The target is an archease domain-containing protein from Chlorobiaceae.

Target sequence: MGCVYCLCKGLSNDPLRRFLNMPHRQLDHTADLCFEVTAGSYPELLGEALCAMTEWIGPEWKNSAVERPFRIEAPDRVALLVDLLNEALALSQIYREAYGALSIRSSGEEFIEGAFLGRAISGARNEIKAVTWHGAKVEQRADGSWLAILLMDI

Starting minibinder sequence: MTDFQKFYANLLKGFEEEFNKLKTLEEKREYLLPVYRFLTDLSKEVRKMPKEDQEFYHKHTNEFKQKHIKML

The predicted pose of the binder on its target:
């Protein structure tokens, strides 16, 4: 049984909820594009980060649902997140797809296995060239929640 | 250029040369996906390198990806 993380629920048509009580938001930063992402667990943080990235891209969805398997190995949680998002970008660009959810089959401190869940697209409003490694941050806060700062090359 | 930078520039040039020999969109996509995965794996070792090599890697990897995605 795979767990599905972050569903782009702003998806469903509640832009006010997304604006007023966002688990992620764009920050004013010296880099091209910066997101702050929060969640109650690390797997949820991964899904929320994917959601934030996809929402900024603004895909023009087609009806064909897709599932793209992945396996990411990386030395720490920051690298795992950055590599995961860059894998999603590569698949999205190569196959003309976008992903709004993340299914995790198994994971550890240095790997994540699962699938990106999404749809084919006919276009997108914005382009992200890469998620940058420099300045990326993942931490667990004192209250147990998780925070990521992500920098995007646009 | 550092030794890494010379190595990396030649590596990307080799990937581009092989990409340019491919004829169909399907062949190009099938080639690029493992190349992108390899470059992601390489970043793990680049992380341990001096800052100037990390910056070179990032810049040229971005340029390589942008150039070849536009051809799909």

All structures and binding changes described here are computed predictions, not laboratory measurements.

The first trial changes R to Q at position 29, in helix 2 of the binder. The starting design has no reliably modelled placement, so the arginine's contacts are unknown. Does this substitution tend to improve or spoil binding?

Prediction: It improves it greatly, and the variant becomes the current lead. Q29 hydrogen-bonds to the backbone of target I94 and rests against I94 and Y95. A neutral amide that reaches this backbone probably helps fix the binder in place.

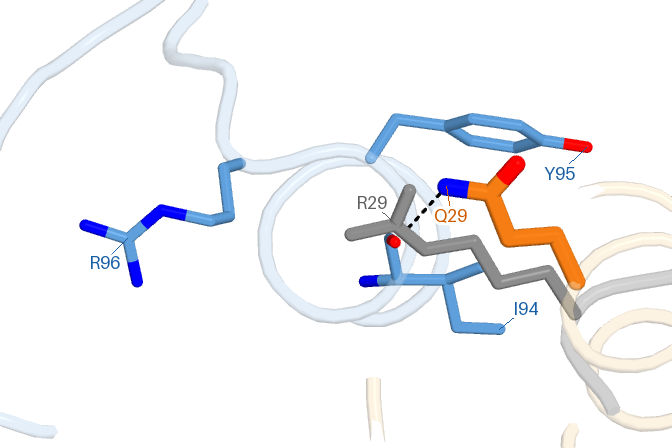
R to Q at position 29, with the old side chain in gray, the new one in orange, and target I94, Y95 and R96 in blue. Only one of the repeated predictions is pictured each time, with dashes for its possible hydrogen bonds; the description keeps to bonds found in a majority of the models.

Binder D41, in helix 2, sits near the like-charged target D83. Gain, loss or no change from D to K at position 41?

Prediction: Essentially no change, so D41 stays. The lysine forms a salt bridge with target D83, and the contacts do not explain why replacing repulsion with attraction brings no benefit.

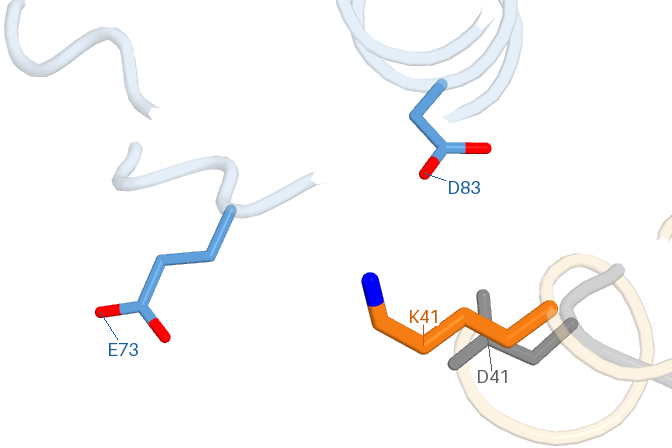
D to K at position 41, with target E73 and D83.

Binder Y36, in helix 2, lies against target A90 and I94. With Y to T at position 36, would the binder lose grip?

Prediction: No, its grip stays about the same, and the current lead stands. Threonine only grazes those residues, and binder I69 loses contact with target I94. The tyrosine's bulk apparently contributes little.

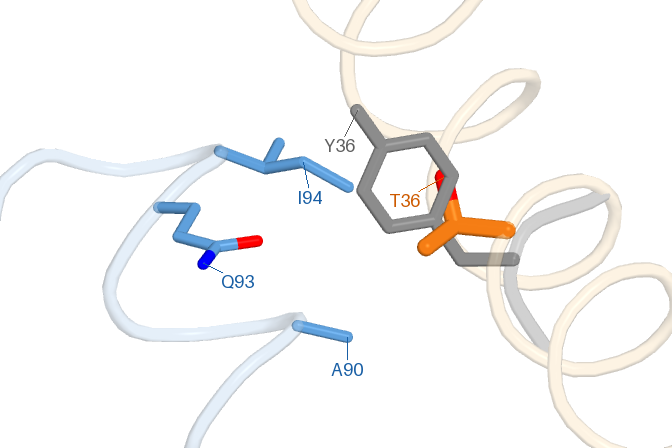
Y to T at position 36, with target A90, Q93 and I94.

Binder N62, in helix 3, hydrogen-bonds to target D153. How does N to V at position 62 stack up against the current lead?

Prediction: Far ahead of it, and the substitution is carried forward. V62 packs against target K129, while binder H58 now touches and hydrogen-bonds to target D153, and binder R37 settles against target E87. A compact nonpolar residue may suit the lysine's hydrocarbon stem while leaving the aspartate to the histidine.

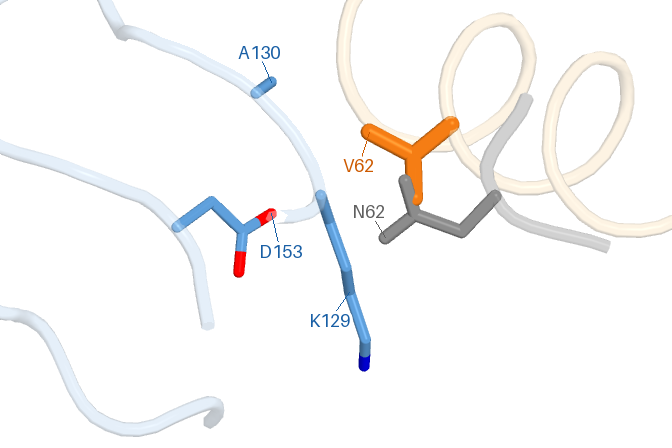
N to V at position 62, with target K129, A130 and D153.

Binder V62 now rests on target K129. What impact does V to W at position 62 have on binding strength?

Prediction: Binding strength decreases sharply, so V62 stays. Tryptophan contacts target E127 and K129, but the binder shifts. Its R37 loses packing with target E87, its T40 moves from target D83 to N86, and its K44 gives up a hydrogen bond to the backbone of target E73. The large ring seems to fit only by displacing helix 2.

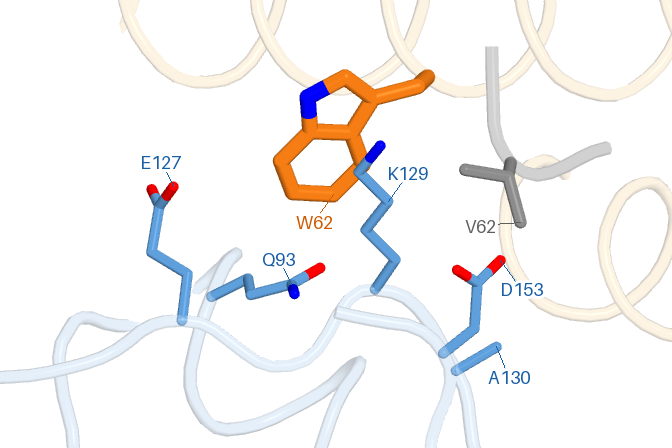
V to W at position 62, with target Q93, E127, K129, A130 and D153.

Binder Q29 hydrogen-bonds to the backbone of target I94 and lies against I94 and Y95. How would Q to S at position 29 change engagement with the target?

Prediction: It weakens engagement greatly, and Q29 is kept. Serine makes only glancing contact with the pair and is probably too short to reach the backbone. New packing between binder L33 and target Y95 does not compensate.

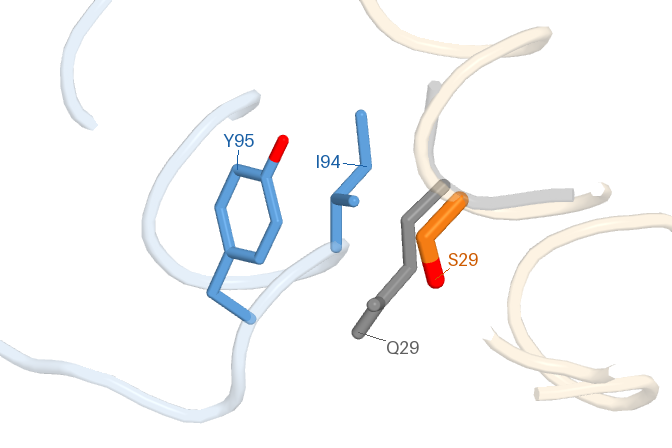
Q to S at position 29, with target I94 and Y95.

Binder E55, in helix 3, has no lasting contact with the target. Could you tell me whether E to D at position 55 tends to improve or spoil binding?

Prediction: It seems to do neither, and the current lead is unchanged. Aspartate also finds no stable partner, so shortening this acidic side chain presumably matters little to the interface.

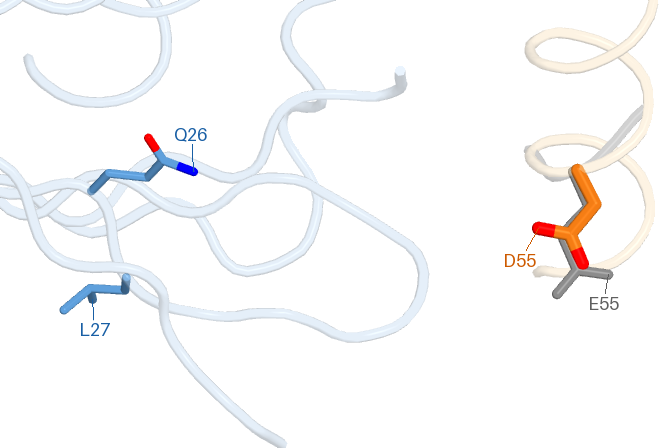
E to D at position 55, with target Q26 and L27.

The next trial removes that same unengaged side chain altogether. Gain, loss or no change from E to G at position 55?

Prediction: No real change, so E55 remains. Glycine makes no consistent target contact either. It often destabilizes helices, but no such cost shows in the modelled binding.

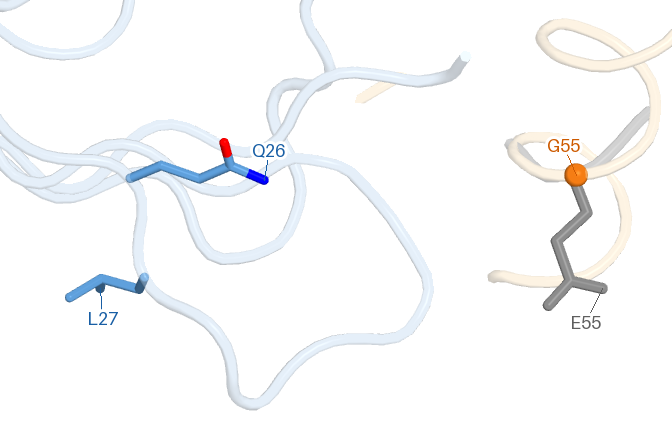
E to G at position 55, with target Q26 and L27.

L72, in the loop that ends the binder, touches target I94. Would L to F at position 72 cost the binder its grip?

Prediction: Yes, its grip would loosen considerably, and L72 is retained. Phenylalanine still packs against target I94, so the contacts leave the drop unexplained. A rigid ring may fit less well than an aliphatic chain.

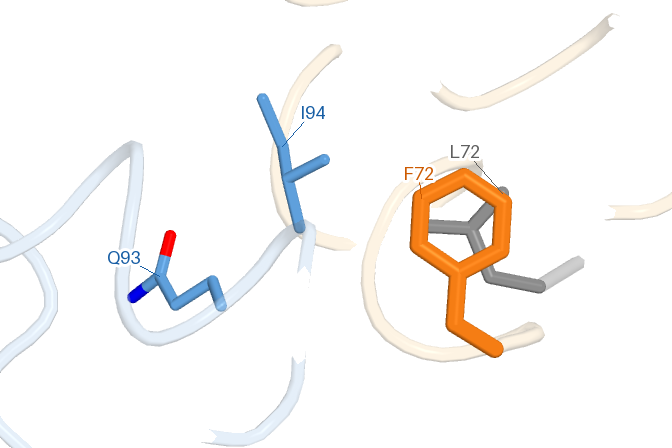
L to F at position 72, with target Q93 and I94.

Binder Y36 leans on target A90 and I94. How does Y to H at position 36 compare with the current lead on binding?

Prediction: Ahead of it, and this variant becomes the current lead. H36 hydrogen-bonds to target E87 and packs against E87 and A90. The smaller polar ring probably helps by giving the glutamate a partner while preserving some packing.

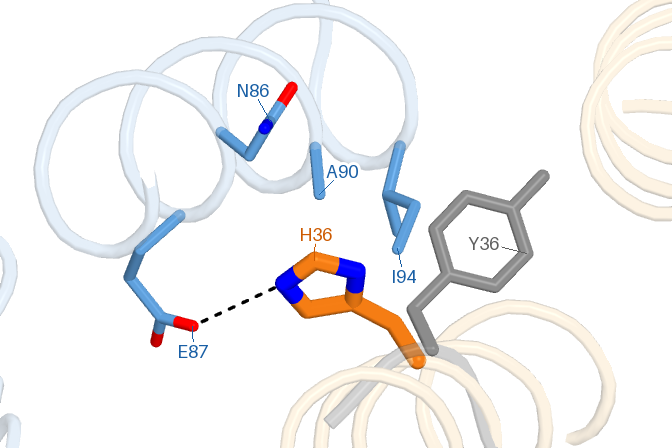
Y to H at position 36, with target N86, E87, A90 and I94.

Binder H58, in helix 3, touches and hydrogen-bonds to target D153. What does H to T at position 58 do to binding strength?

Prediction: Binding strength is largely unaffected, and H58 stays. Threonine loses target D153 and only brushes W133, while binder K44 gains contact with target P75 and binder Y57 with target W133. Either these offset the loss or the hydrogen bond is worth little.

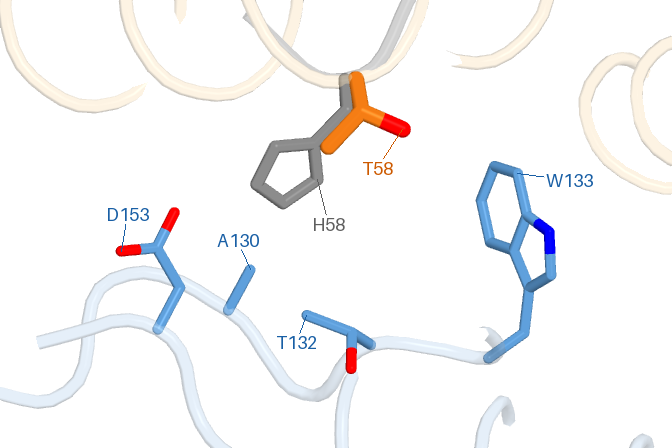
H to T at position 58, with target A130, T132, W133 and D153.

Binder K44, in helix 2, hydrogen-bonds to the backbone of target E73, touches A74 and forms a salt bridge with D83. How would K to G at position 44 alter engagement?

Prediction: It weakens engagement severely, so K44 is kept. Glycine holds none of those contacts, and binder H36 loses target E87 and A90, touching I94 instead. Binder S43 and V46 reach target W133 without making up the difference. The substitution likely removes an anchor and may also loosen the helix.

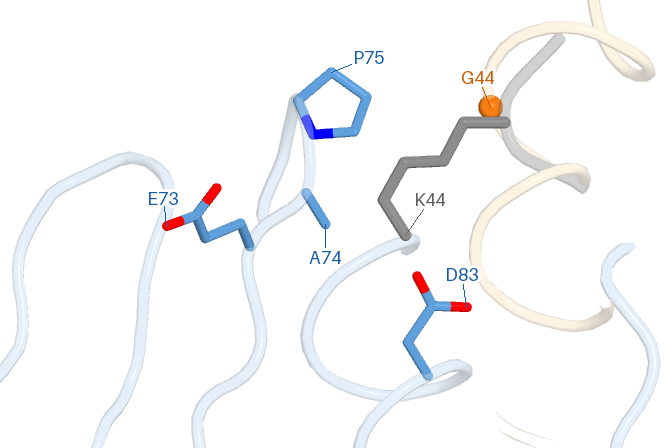
K to G at position 44, with target E73, A74, P75 and D83.

Binder L32, in helix 2, sits against target I94. Does L to Y at position 32 tend to help or spoil binding?

Prediction: It tends to spoil it, and L32 remains. Tyrosine still contacts target I94, but binder I69 no longer does. The larger ring may crowd the side chains gathered around that target residue.

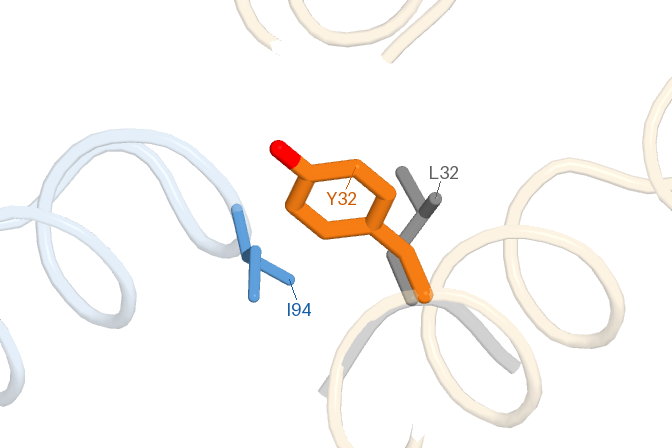
L to Y at position 32, with target I94.

Binder K44 engages the backbone of target E73, along with A74 and D83. Gain, loss or no change from K to H at position 44?

Prediction: No appreciable change, so the current lead holds. Histidine packs against target A74 and P75 and hydrogen-bonds to D83. Binder R47 loses its salt bridge to target D83 and binder Q66 its hydrogen bond to target E127, while packing grows at target N86 and W133. A side chain that both fills this site and bonds to the aspartate appears sufficient.

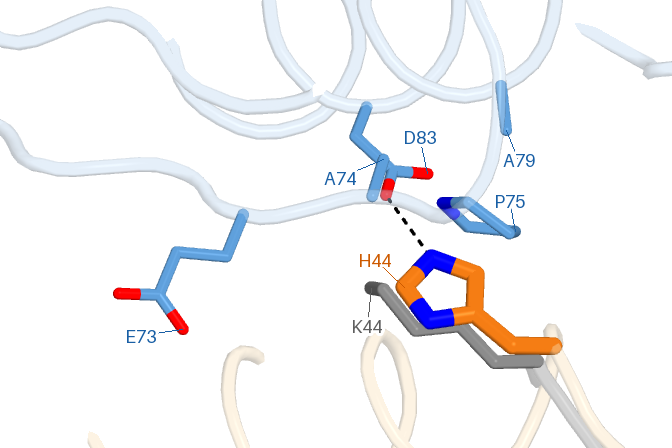
K to H at position 44, with target E73, A74, P75, A79 and D83.

Binder L72 rests against target I94. If L to M at position 72 were made, would the binder lose grip?

Prediction: No, its grip stays much the same, and the substitution is not adopted. Methionine keeps the contact with target I94, probably because it is flexible, nonpolar and close to leucine in size.

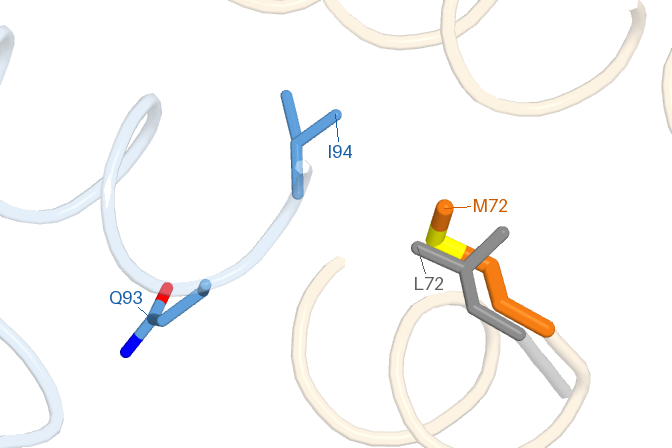
L to M at position 72, with target Q93 and I94.

Binder Q29 contacts target I94 and Y95 and hydrogen-bonds to the I94 backbone. How does Q to L at position 29 measure up to the current lead?

Prediction: Far behind it, so Q29 stays. Leucine touches target I94 but cannot make the hydrogen bond. Binder L33 also loses target L91, and binder I69 and L72 lose target I94. Together with the serine result, this suggests that the position needs both reach and a polar tip.

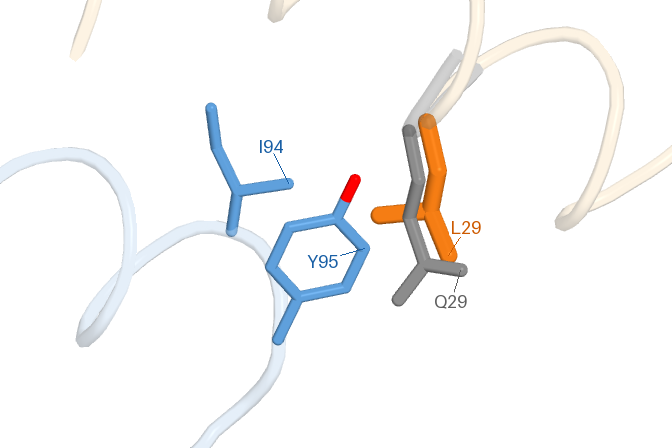
Q to L at position 29, with target I94 and Y95.

Binder L72 still packs against target I94 in the current lead. What is the impact of L to V at position 72 on binding strength?

Prediction: Binding strength decreases, and L72 is kept. Valine contacts target G123 instead, and binder L33 parts from target L91. Given the phenylalanine and methionine results, the site seems to prefer an aliphatic side chain longer than valine.

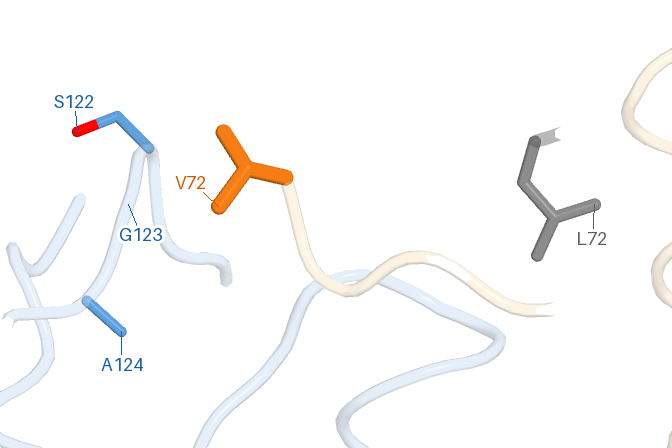
L to V at position 72, with the old binder laid onto the new pose beside target S122, G123 and A124.

Binder Q66, in helix 3, hydrogen-bonds to target E127 and lies against K129. How would Q to Y at position 66 change engagement?

Prediction: It leaves engagement about unchanged, and Q66 remains. Tyrosine only skims target E127, while binder K44 gains contact with target P75. The glutamine's hydrogen bond appears dispensable.

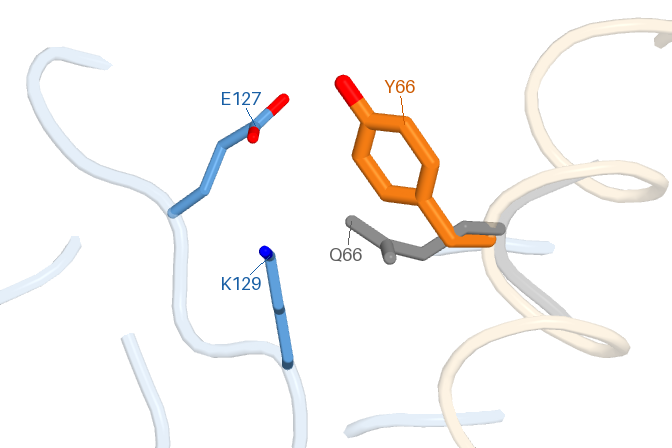
Q to Y at position 66, with target E127 and K129.

Which design is best overall?

Prediction: The one combining R to Q at position 29, Y to H at position 36 and N to V at position 62. Its computed binding is far better than the starting design's, and its interface is modelled with confidence.

Final sequence: MTDFQKFYANLLKGFEEEFNKLKTLEEKQEYLLPVHRFLTDLSKEVRKMPKEDQEFYHKHTVEFKQKHIKML

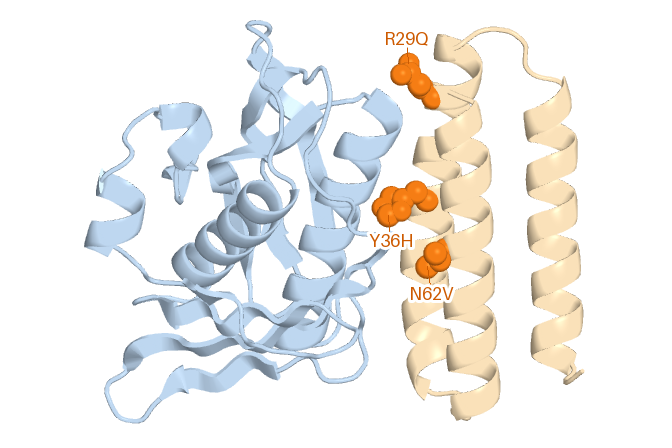
The whole final complex, with the target in pale blue, the binder in pale orange and the side chains that differ from the start as orange spheres.

What does this target want from a binder?

The predictions favor a binder whose helix 2 is held by well-placed polar side chains: glutamine at position 29 for the backbone of target I94, histidine at 36 for target E87, and lysine or histidine at 44 for target A74 and D83. Binder R37 and R47 add salt bridges to target E87 and D83, though neither is tested by substitution.

They also favor moderately sized nonpolar residues. Binder L32, L33, I69 and L72 surround target I94, with methionine an acceptable alternative at 72, and a compact valine at 62 suits target K129. Binder positions 41, 55, 58 and 66 tolerate the substitutions tried, so an individual salt bridge or hydrogen bond need not improve predicted binding. The predictions disfavor bulky aromatic rings at 32, 62 and 72, asparagine at 62, valine at 72, glycine at 44, and arginine, serine or leucine at 29.